The starting design is a nanobody that rests all three of its binding loops, CDR1, CDR2 and CDR3, against an MmcQ/YjbR family DNA-binding protein from Burkholderiales.

Target: MNYAKLVAHCKTLPHVEWERKWSNTLAFMVSRKMFALFILDEKDKPTDLWCKVDDDVFLSYTGQPGIRPAPYLARAKWIAMAPQAMSDAMAREVLGRARDLIFSKLPKRTQRALLAQHA

Starting binder: QVQLVESGGGLVQAGGSLRLSCAASGFSGSPVYMGWYRQAPGKQRELVAAIAPDGKLKYADFVEGRFTISRGNAKNTVYLQMNSLSVEDTAVYYCATYELDDDNVLREYWGQGTQVTVSS

Backbone model:
């Protein structure tokens, strides 16, 4: 996986906002709800990727090489992915699903309001 | 309810040392981030030291190796050991932490602060 390309990909997802937090983290959100985090090094380069997954596939992911429960977020069913965990294409699908999971949890009125706007 | 309680501030002579403590309680999970900030009169709040979400330690440049952040044995406790204090370190020191709630909303929590006064 190329984390820099995945950061750029997350910025193209519908209704996504992003924010640097905690001096070393780039957070991606929909309506202030987080779906992905990139951990940054001292040169602001991404070195780790944490994201939300479906609850029922969490254990299936964490059983794979290069994928582990995200620190502090395992109960929320977040995974952490090293560069070798999967291809860029697979990672784009996982991140798109993470965003969709969070969007789907928004109140229906909020979902309709967002869809009525251009991203 | 999440509460942060700072302690260990006070009056100290230049060159002296203080150890600040921050005890966090009321979390449903573990905090994603724990850090120390300070604010001197007439200045903006600035980062001093933090334990980042990946567990790495971060220090502001002005710390210059004089301060050390660490976790205590108790869950959700963080310390700031401050050595070689100077008058420029006089400020209110705040503990901050973040928790991701069940709705994936990041909740930010701050203590009320502890005063550090360094006399020449």
């Amino acid at each position: 996986m190329n984390y820099a390309k995945l950061v750029a990909h997350c910025k193209t997802l519908p209704h996504v906002e992003w924010e640097r937090k905690w001096s070393n983290t780039l957070a991606f959100m929909v309506s202030r709800k987080m779906f992905a985090l990139f951990i940054l090094d001292e040169k602001d380069k991404p070195t780790d990727l944490w994201c939300k997954v479906d609850d029922d596939v969490f254990l299936s992911y964490t059983g794979q090489p290069g994928i582990r429960p995200a620190p502090y977020l395992a109960r929320a069913k977040w995974i952490a992915m090293a560069p070798q965990a999967m291809s860029d294409a697979m990672a784009r699908e996982v991140l798109g699903r993470a965003r969709d999971l969070i969007f789907s949890k928004l109140p229906k009125r909020t979902q309709r309001a967002l869809l009525a706007q251009h991203a | 309810q999440v509460q942060l309680v700072e302690s260990g501030g006070g009056l100290v002579q230049a060159g002296g040392s203080l150890r600040l403590s921050c005890a966090a309680s009321g979390f449903s999970g573990s905090p994603v981030y724990m850090g120390w900030y300070r604010q001197a009169p007439g200045k903006q709040r600035e980062l001093v030291a933090a334990i980042a979400p990946d567990g790495k330690l971060k220090y502001a440049d002005f710390v210059e190796g004089r301060f050390t952040i660490s976790r205590g044995n108790a869950k959700n406790t963080v310390y700031l050991q401050m050595n070689s204090l100077s008058v420029e370190d006089t400020a209110v020191y705040y503990c901050a932490t973040y928790e991701l709630d069940d709705d994936n909303v990041l909740r930010e929590y701050w203590g009320q602060g502890t005063q550090v006064t360094v006399s020449s």

Numbering runs sequentially along each chain, not by an antibody scheme. The binder's Val32, Tyr33, Pro53, Tyr98 and Leu106 gather around target Trp22. Binder Leu100 lies against the target's Met34, Leu73 and Trp78, while binder Asp103 and Asn104 add hydrogen bonds.

All structures and binding effects here come from computational prediction, not laboratory measurement. Each round edits the baseline, the best binder so far, and only improvements carry forward.

Problem: What does changing valine 32 to lysine, aspartate 103 to tryptophan and leucine 106 to tyrosine do to affinity?

Solution: It sharply lowers predicted affinity. Val32 and Leu106 touch target Trp22 in the baseline, and Asp103 has a backbone hydrogen bond with target Lys33. The variant has no reliable pose. Added charge or bulk may be responsible, but no single edit can be blamed.

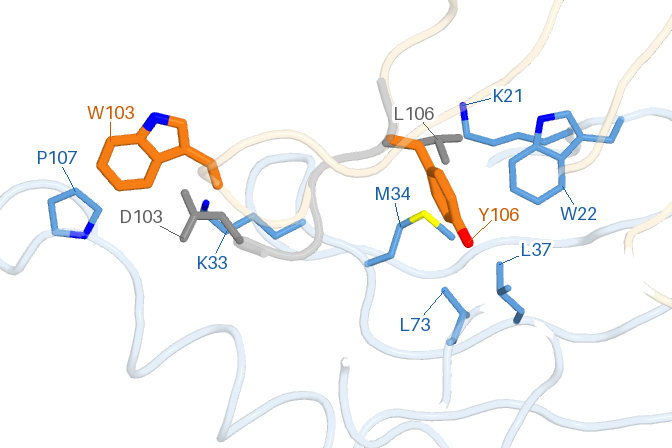
Leucine 106 to tyrosine and aspartate 103 to tryptophan on the earlier pose near target Trp22 and Lys33, with old side chains gray, new ones orange and target residues blue. Only one of the repeated predictions is pictured each time, with dashes for its possible hydrogen bonds; the text goes by what most predictions agree on, which may be fewer bonds.

Problem: Does changing leucine 100 to phenylalanine reduce the binder's hold?

Solution: Yes, the predicted hold is greatly reduced. This CDR3 leucine nestles among target Met34, Leu73 and Trp78, whereas the variant cannot be placed with confidence. Both side chains are hydrophobic, so size or shape is the likely difficulty.

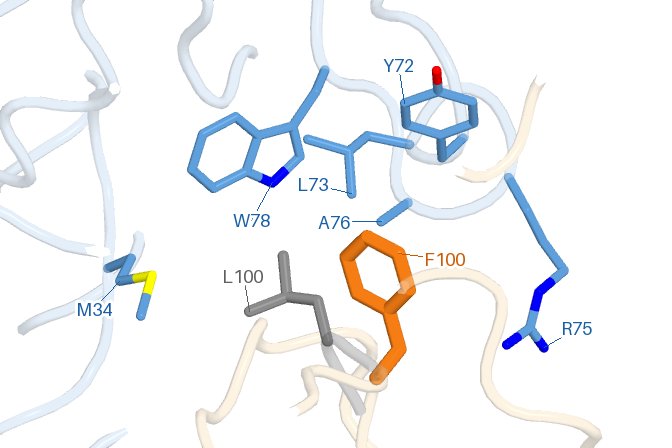
Leucine 100 to phenylalanine, near target Met34, Leu73 and Trp78.

Problem: Can you tell whether proline 53 to methionine improves or worsens binding?

Solution: It worsens predicted binding. The CDR2 proline's packing against target Trp22 and Trp50 gives way to an uncertain pose. Proline restricts the backbone, so flexible methionine may loosen a useful loop shape.

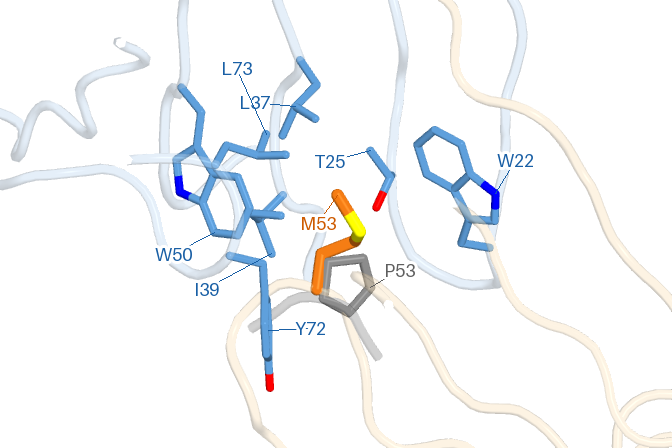
Proline 53 to methionine, beside target Trp22 and Trp50.

Problem: How does valine 32 to leucine change affinity?

Solution: It raises predicted affinity, and the edit joins the baseline. In CDR1, valine packs only against target Trp22, while leucine also reaches target Tyr72 and Leu73. One extra carbon seems to fill space between these hydrophobic surfaces.

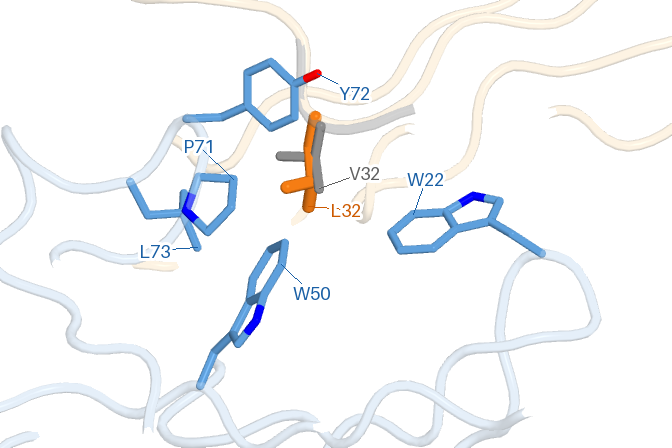
Valine 32 to leucine, among target Trp22, Tyr72 and Leu73.

Problem: Which direction does binding move with glycine 29 to asparagine?

Solution: Upward in the prediction, so the edit stays. The CDR1 glycine grazes target Arg75, and asparagine also brushes target Tyr72 and Ala76. Elsewhere, binder Asp54 gains a hydrogen bond to target Asn24. The light local contacts explain little, and the benefit may be indirect.

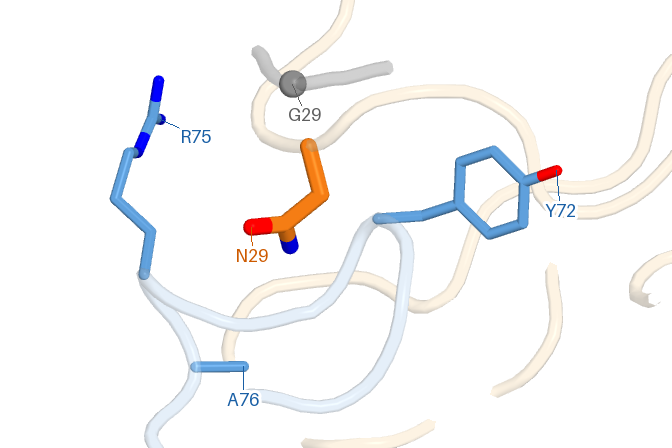
Glycine 29 to asparagine, near target Tyr72, Arg75 and Ala76.

Problem: Does proline 53 to isoleucine weaken binding?

Solution: Yes, it is predicted to. Isoleucine retains the packing against target Trp22 and Trp50 and adds target Thr25, Leu37 and Ile39. Broader contact does not explain a loss, which again suggests that proline's backbone constraint matters.

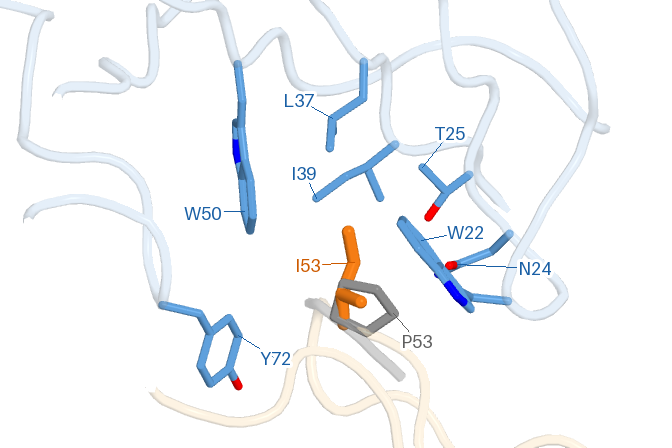
Proline 53 to isoleucine, with target Trp22, Thr25, Leu37, Ile39 and Trp50.

Problem: What does leucine 106 to isoleucine do to affinity?

Solution: It lowers computed affinity steeply. Both isomers meet target Lys21, Trp22 and Met34 from CDR3, and binder Lys58 even gains packing against target Ser23. The contacts leave the drop unexplained, though branching nearer the backbone may strain the fit.

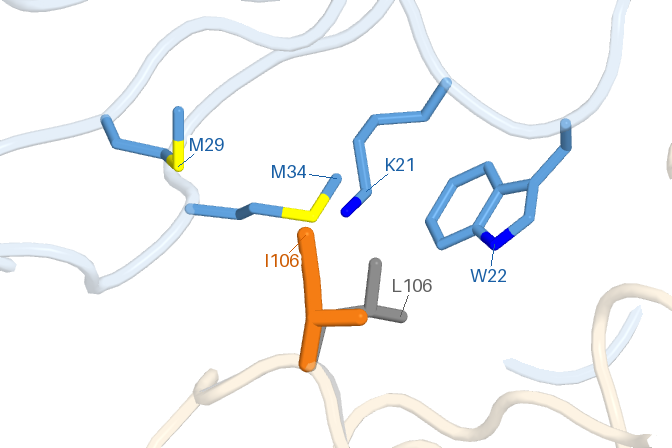
Leucine 106 to isoleucine, beside target Lys21, Trp22 and Met34.

Problem: Is the hold reduced by changing serine 28 to isoleucine, tyrosine 33 to valine and tyrosine 98 to phenylalanine?

Solution: Yes, the modelled hold is much weaker. Position 28 in CDR1 loses its faint contact with target Arg75, while positions 33 and 98 still meet target Trp22. Losing a ring or hydroxyl groups could matter, but these effects cannot be separated.

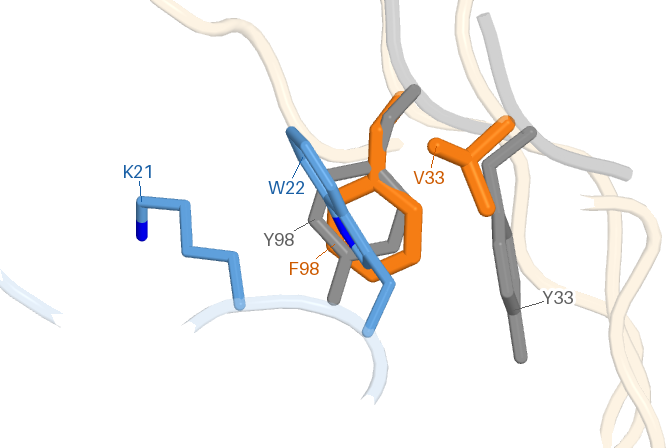
Tyrosine 98 to phenylalanine and tyrosine 33 to valine, near target Lys21 and Trp22.

Problem: Does binding improve or worsen with proline 31 to valine, proline 53 to valine and tyrosine 98 to aspartate?

Solution: Predicted binding worsens greatly. Position 31 still skims target Tyr72, position 53 keeps its packing, and Asp98 adds a hydrogen bond to target Trp22. The contacts offer no clear cause; looser loops or a partly buried charge are possibilities.

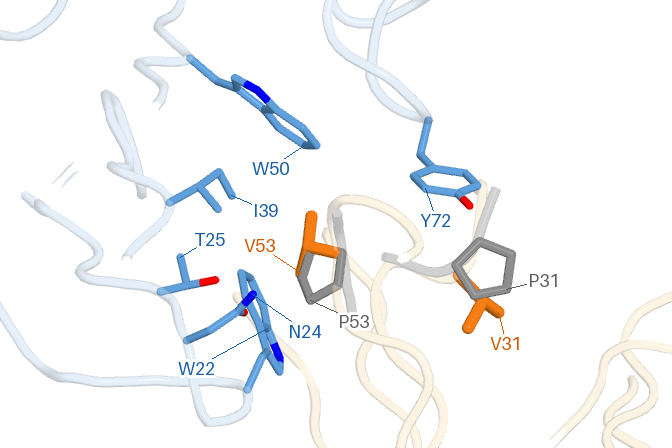
Prolines 53 and 31 to valine, near target Trp22, Trp50 and Tyr72.

Problem: How does affinity change with lysine 58 to phenylalanine, tyrosine 98 to phenylalanine and aspartate 103 to tryptophan?

Solution: It is expected to fall a long way. Position 58 in CDR2 trades a hydrogen bond to target Ser23 for packing against Ser23 and Asn24, and position 103 loses its backbone hydrogen bond with target Lys33. Phe98 still meets target Trp22, and binder Val105 gains contact with Lys33. Packing may be a poor substitute for these polar links.

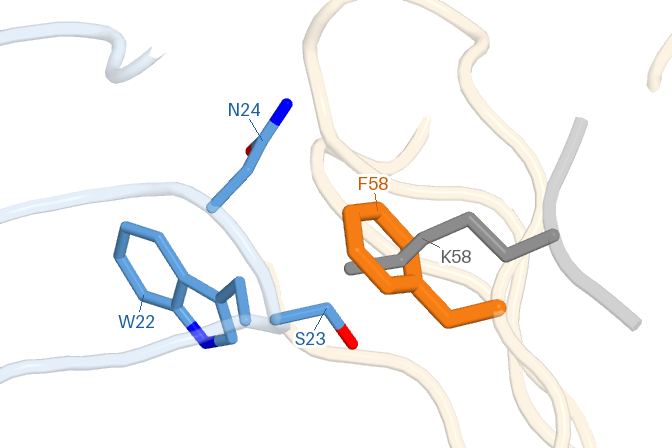
Lysine 58 to phenylalanine, beside target Ser23 and Asn24.

Problem: Which way does binding move with aspartate 54 to arginine, lysine 58 to aspartate and tyrosine 98 to tryptophan?

Solution: Predicted binding moves upward, and all three edits enter the baseline. Position 54 in CDR2 gives up its hydrogen bond to target Asn24 but still touches target Ile39. Arginine adds packing against the target's Trp50, a salt bridge with its Asp48 and a backbone hydrogen bond with its Tyr72, despite nearing its positive Arg68. Asp58 keeps the bond to target Ser23, and Trp98 offers target Trp22 a broader ring.

Binder Pro53 exchanges contact with target Trp50 for a backbone hydrogen bond to target Asn24, and binder Lys56 engages Ser23 and Asn24. Arginine's reach and charge plausibly help, but the credit belongs to the set.

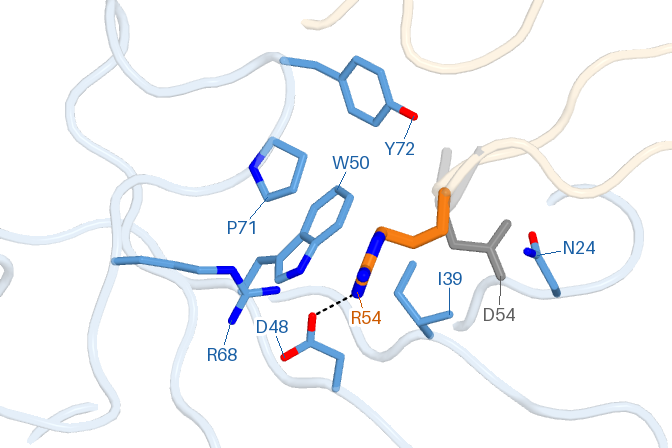
Aspartate 54 to arginine, with target Asp48, Trp50, Arg68 and Tyr72.

Problem: Does changing serine 30 to tryptophan, tryptophan 98 to isoleucine and leucine 100 to tyrosine weaken binding?

Solution: Yes, severely, according to the prediction. The original residues lie against target Tyr72, Trp22 and the Met34 patch, respectively, and no dependable pose emerges without them. An aromatic ring at position 100 is again a suspect, though not isolated here.

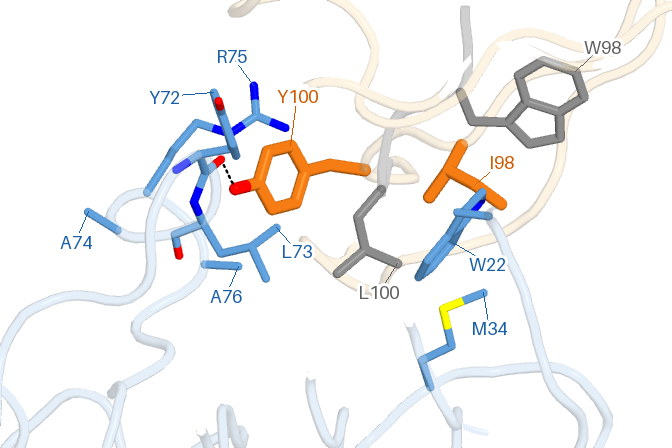
Leucine 100 to tyrosine and tryptophan 98 to isoleucine, near target Trp22, Met34 and Leu73.

Problem: What happens to affinity with asparagine 29 to leucine, proline 53 to isoleucine and asparagine 104 to glycine?

Solution: Computed affinity drops sharply. Position 29 remains peripheral, while position 53 shifts its packing from target Trp22 to Ile39 and Trp50. In CDR3, glycine forfeits Asn104's hydrogen bonds to target Met34 and Trp78 and its contact with target Ile102. Binder Arg54 and Lys56 also lose hydrogen bonds, so the damage may be widely spread.

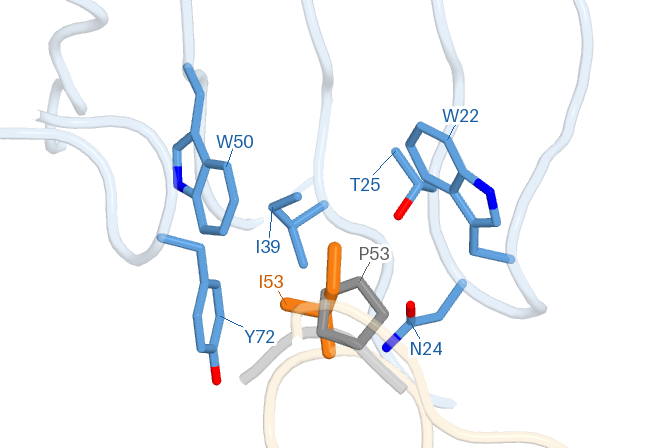
Proline 53 to isoleucine, near target Asn24, Ile39 and Trp50.

Problem: Does the hold loosen with serine 30 to phenylalanine, leucine 32 to tyrosine and leucine 106 to isoleucine?

Solution: Yes, the predicted hold is far looser. The baseline's packing around target Trp22, Tyr72 and Leu73 gives way to an unresolved pose. New rings may crowd CDR1, although Ile106 is already costly alone in an earlier round.

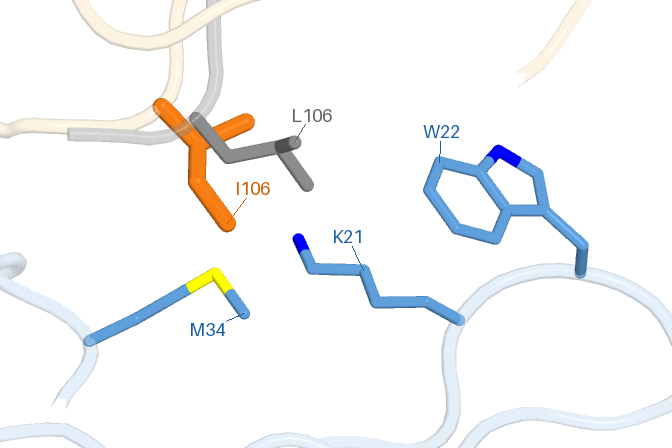
Leucine 106 to isoleucine, overlaid on the earlier pose beside target Lys21, Trp22 and Met34.

Problem: Can you tell whether leucine 100 to tyrosine alone improves or worsens binding?

Solution: It greatly worsens modelled binding. Leucine's fit against target Met34, Leu73 and Trp78 is replaced by no trustworthy arrangement. Together with the phenylalanine result, this suggests that the patch accommodates a branched aliphatic chain better than a flat ring.

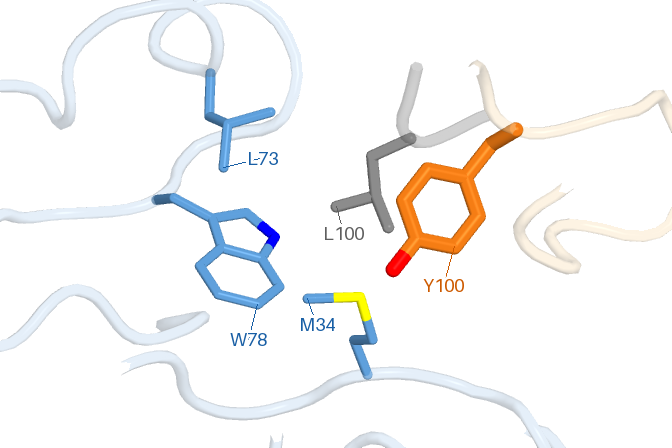
Leucine 100 to tyrosine, overlaid on the earlier pose beside target Met34, Leu73 and Trp78.

Problem: How does asparagine 104 to tryptophan change affinity?

Solution: It lowers predicted affinity. Asparagine pairs backbone to backbone with target Met34 and hydrogen bonds to target Trp78, whereas tryptophan leans on target Arg75 and Ala76. The pose shifts: binder Leu32 leaves target Trp22 and Leu73 for Trp50, and binder Ser28 loses its bond to Arg75. New hydrogen bonds from binder Tyr33 to target Asn24 and Thr25 apparently cannot compensate.

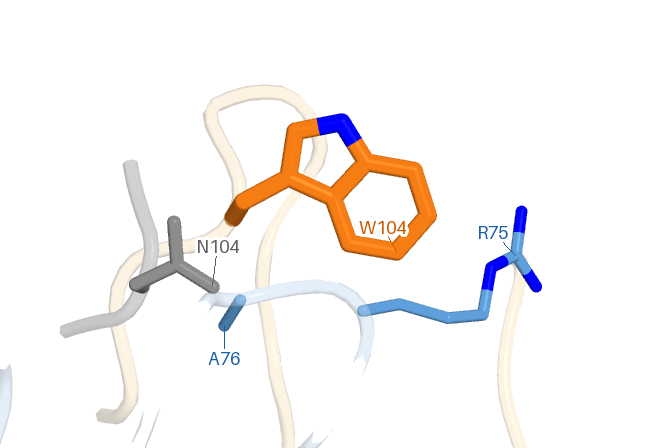
Asparagine 104 to tryptophan near target Arg75 and Ala76, with the old binder laid onto the new pose.

Problem: Which direction does binding move with proline 53 to glutamate?

Solution: Far downward in the prediction. Proline touches target Trp22 and has a backbone hydrogen bond with target Asn24, but the variant finds no convincing placement. Glutamate may both relax the loop and bring charge into largely hydrophobic surroundings.

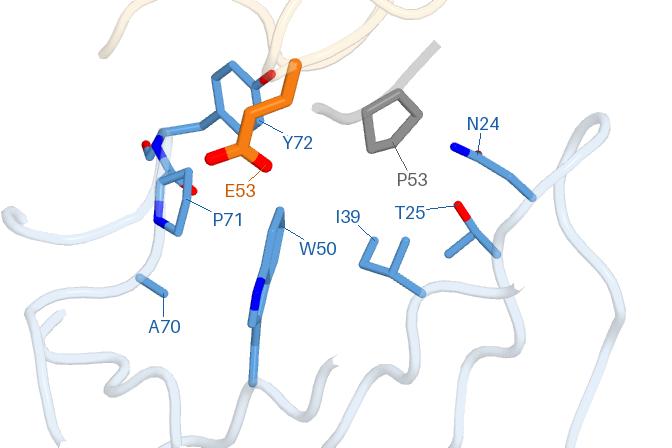
Proline 53 to glutamate, overlaid on the earlier pose near target Asn24, Ile39 and Trp50.

Problem: Does changing proline 53 to histidine, arginine 54 to tyrosine and asparagine 104 to valine weaken binding?

Solution: Yes, predicted binding is much weaker, and the pose is uncertain. The edits remove proline's constraint, the charge that pairs with target Asp48 and the amide beside target Trp78. Any of these could contribute.

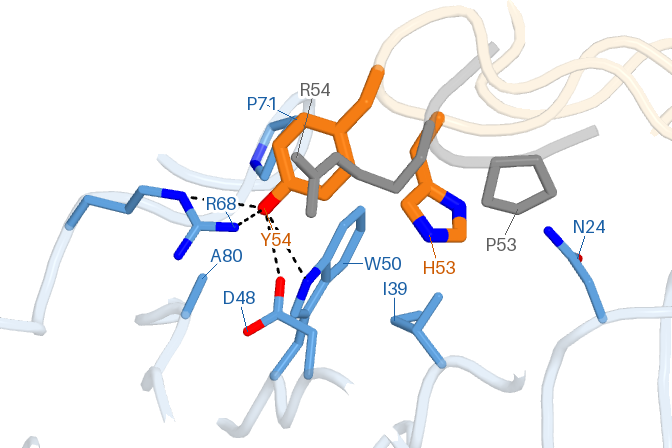
Arginine 54 to tyrosine and proline 53 to histidine, near target Asn24, Asp48 and Trp50.

The best design carries valine 32 to leucine, glycine 29 to asparagine, aspartate 54 to arginine, lysine 58 to aspartate and tyrosine 98 to tryptophan. It is predicted to bind far better than the start, with a confidently modelled interface.

Final binder: QVQLVESGGGLVQAGGSLRLSCAASGFSNSPLYMGWYRQAPGKQRELVAAIAPRGKLDYADFVEGRFTISRGNAKNTVYLQMNSLSVEDTAVYYCATWELDDDNVLREYWGQGTQVTVSS

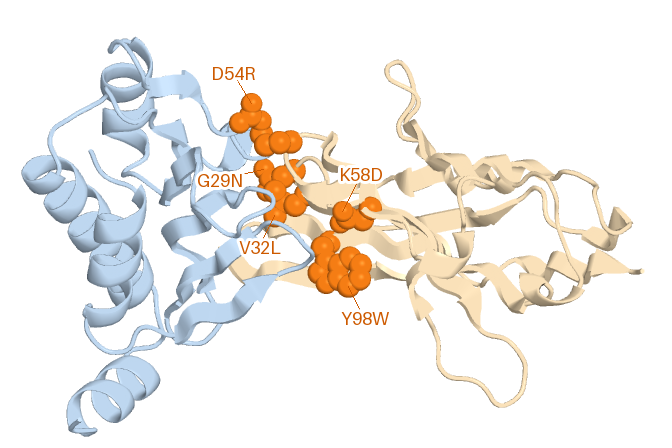
The final complex, with the target pale blue, the binder pale orange and side chains that differ from the start as orange spheres.

The predictions favor a binder that surrounds target Trp22 with hydrophobic side chains: leucines at 32 and 106, aromatic rings at 33 and 98, and proline at 53. Binder Leu100 covers the target's Met34, Leu73 and Trp78. Around this core, they favor asparagine at 29, hydrogen bonds from Asp103 and Asn104, and Arg54 reaching target Asp48, supported as a set with Asp58 and Trp98.

They argue against aromatic rings at binder position 100, isoleucine at 106, tryptophan at 104 and replacing Pro53. Against this target, the shape of a side chain appears to matter more than how much it touches.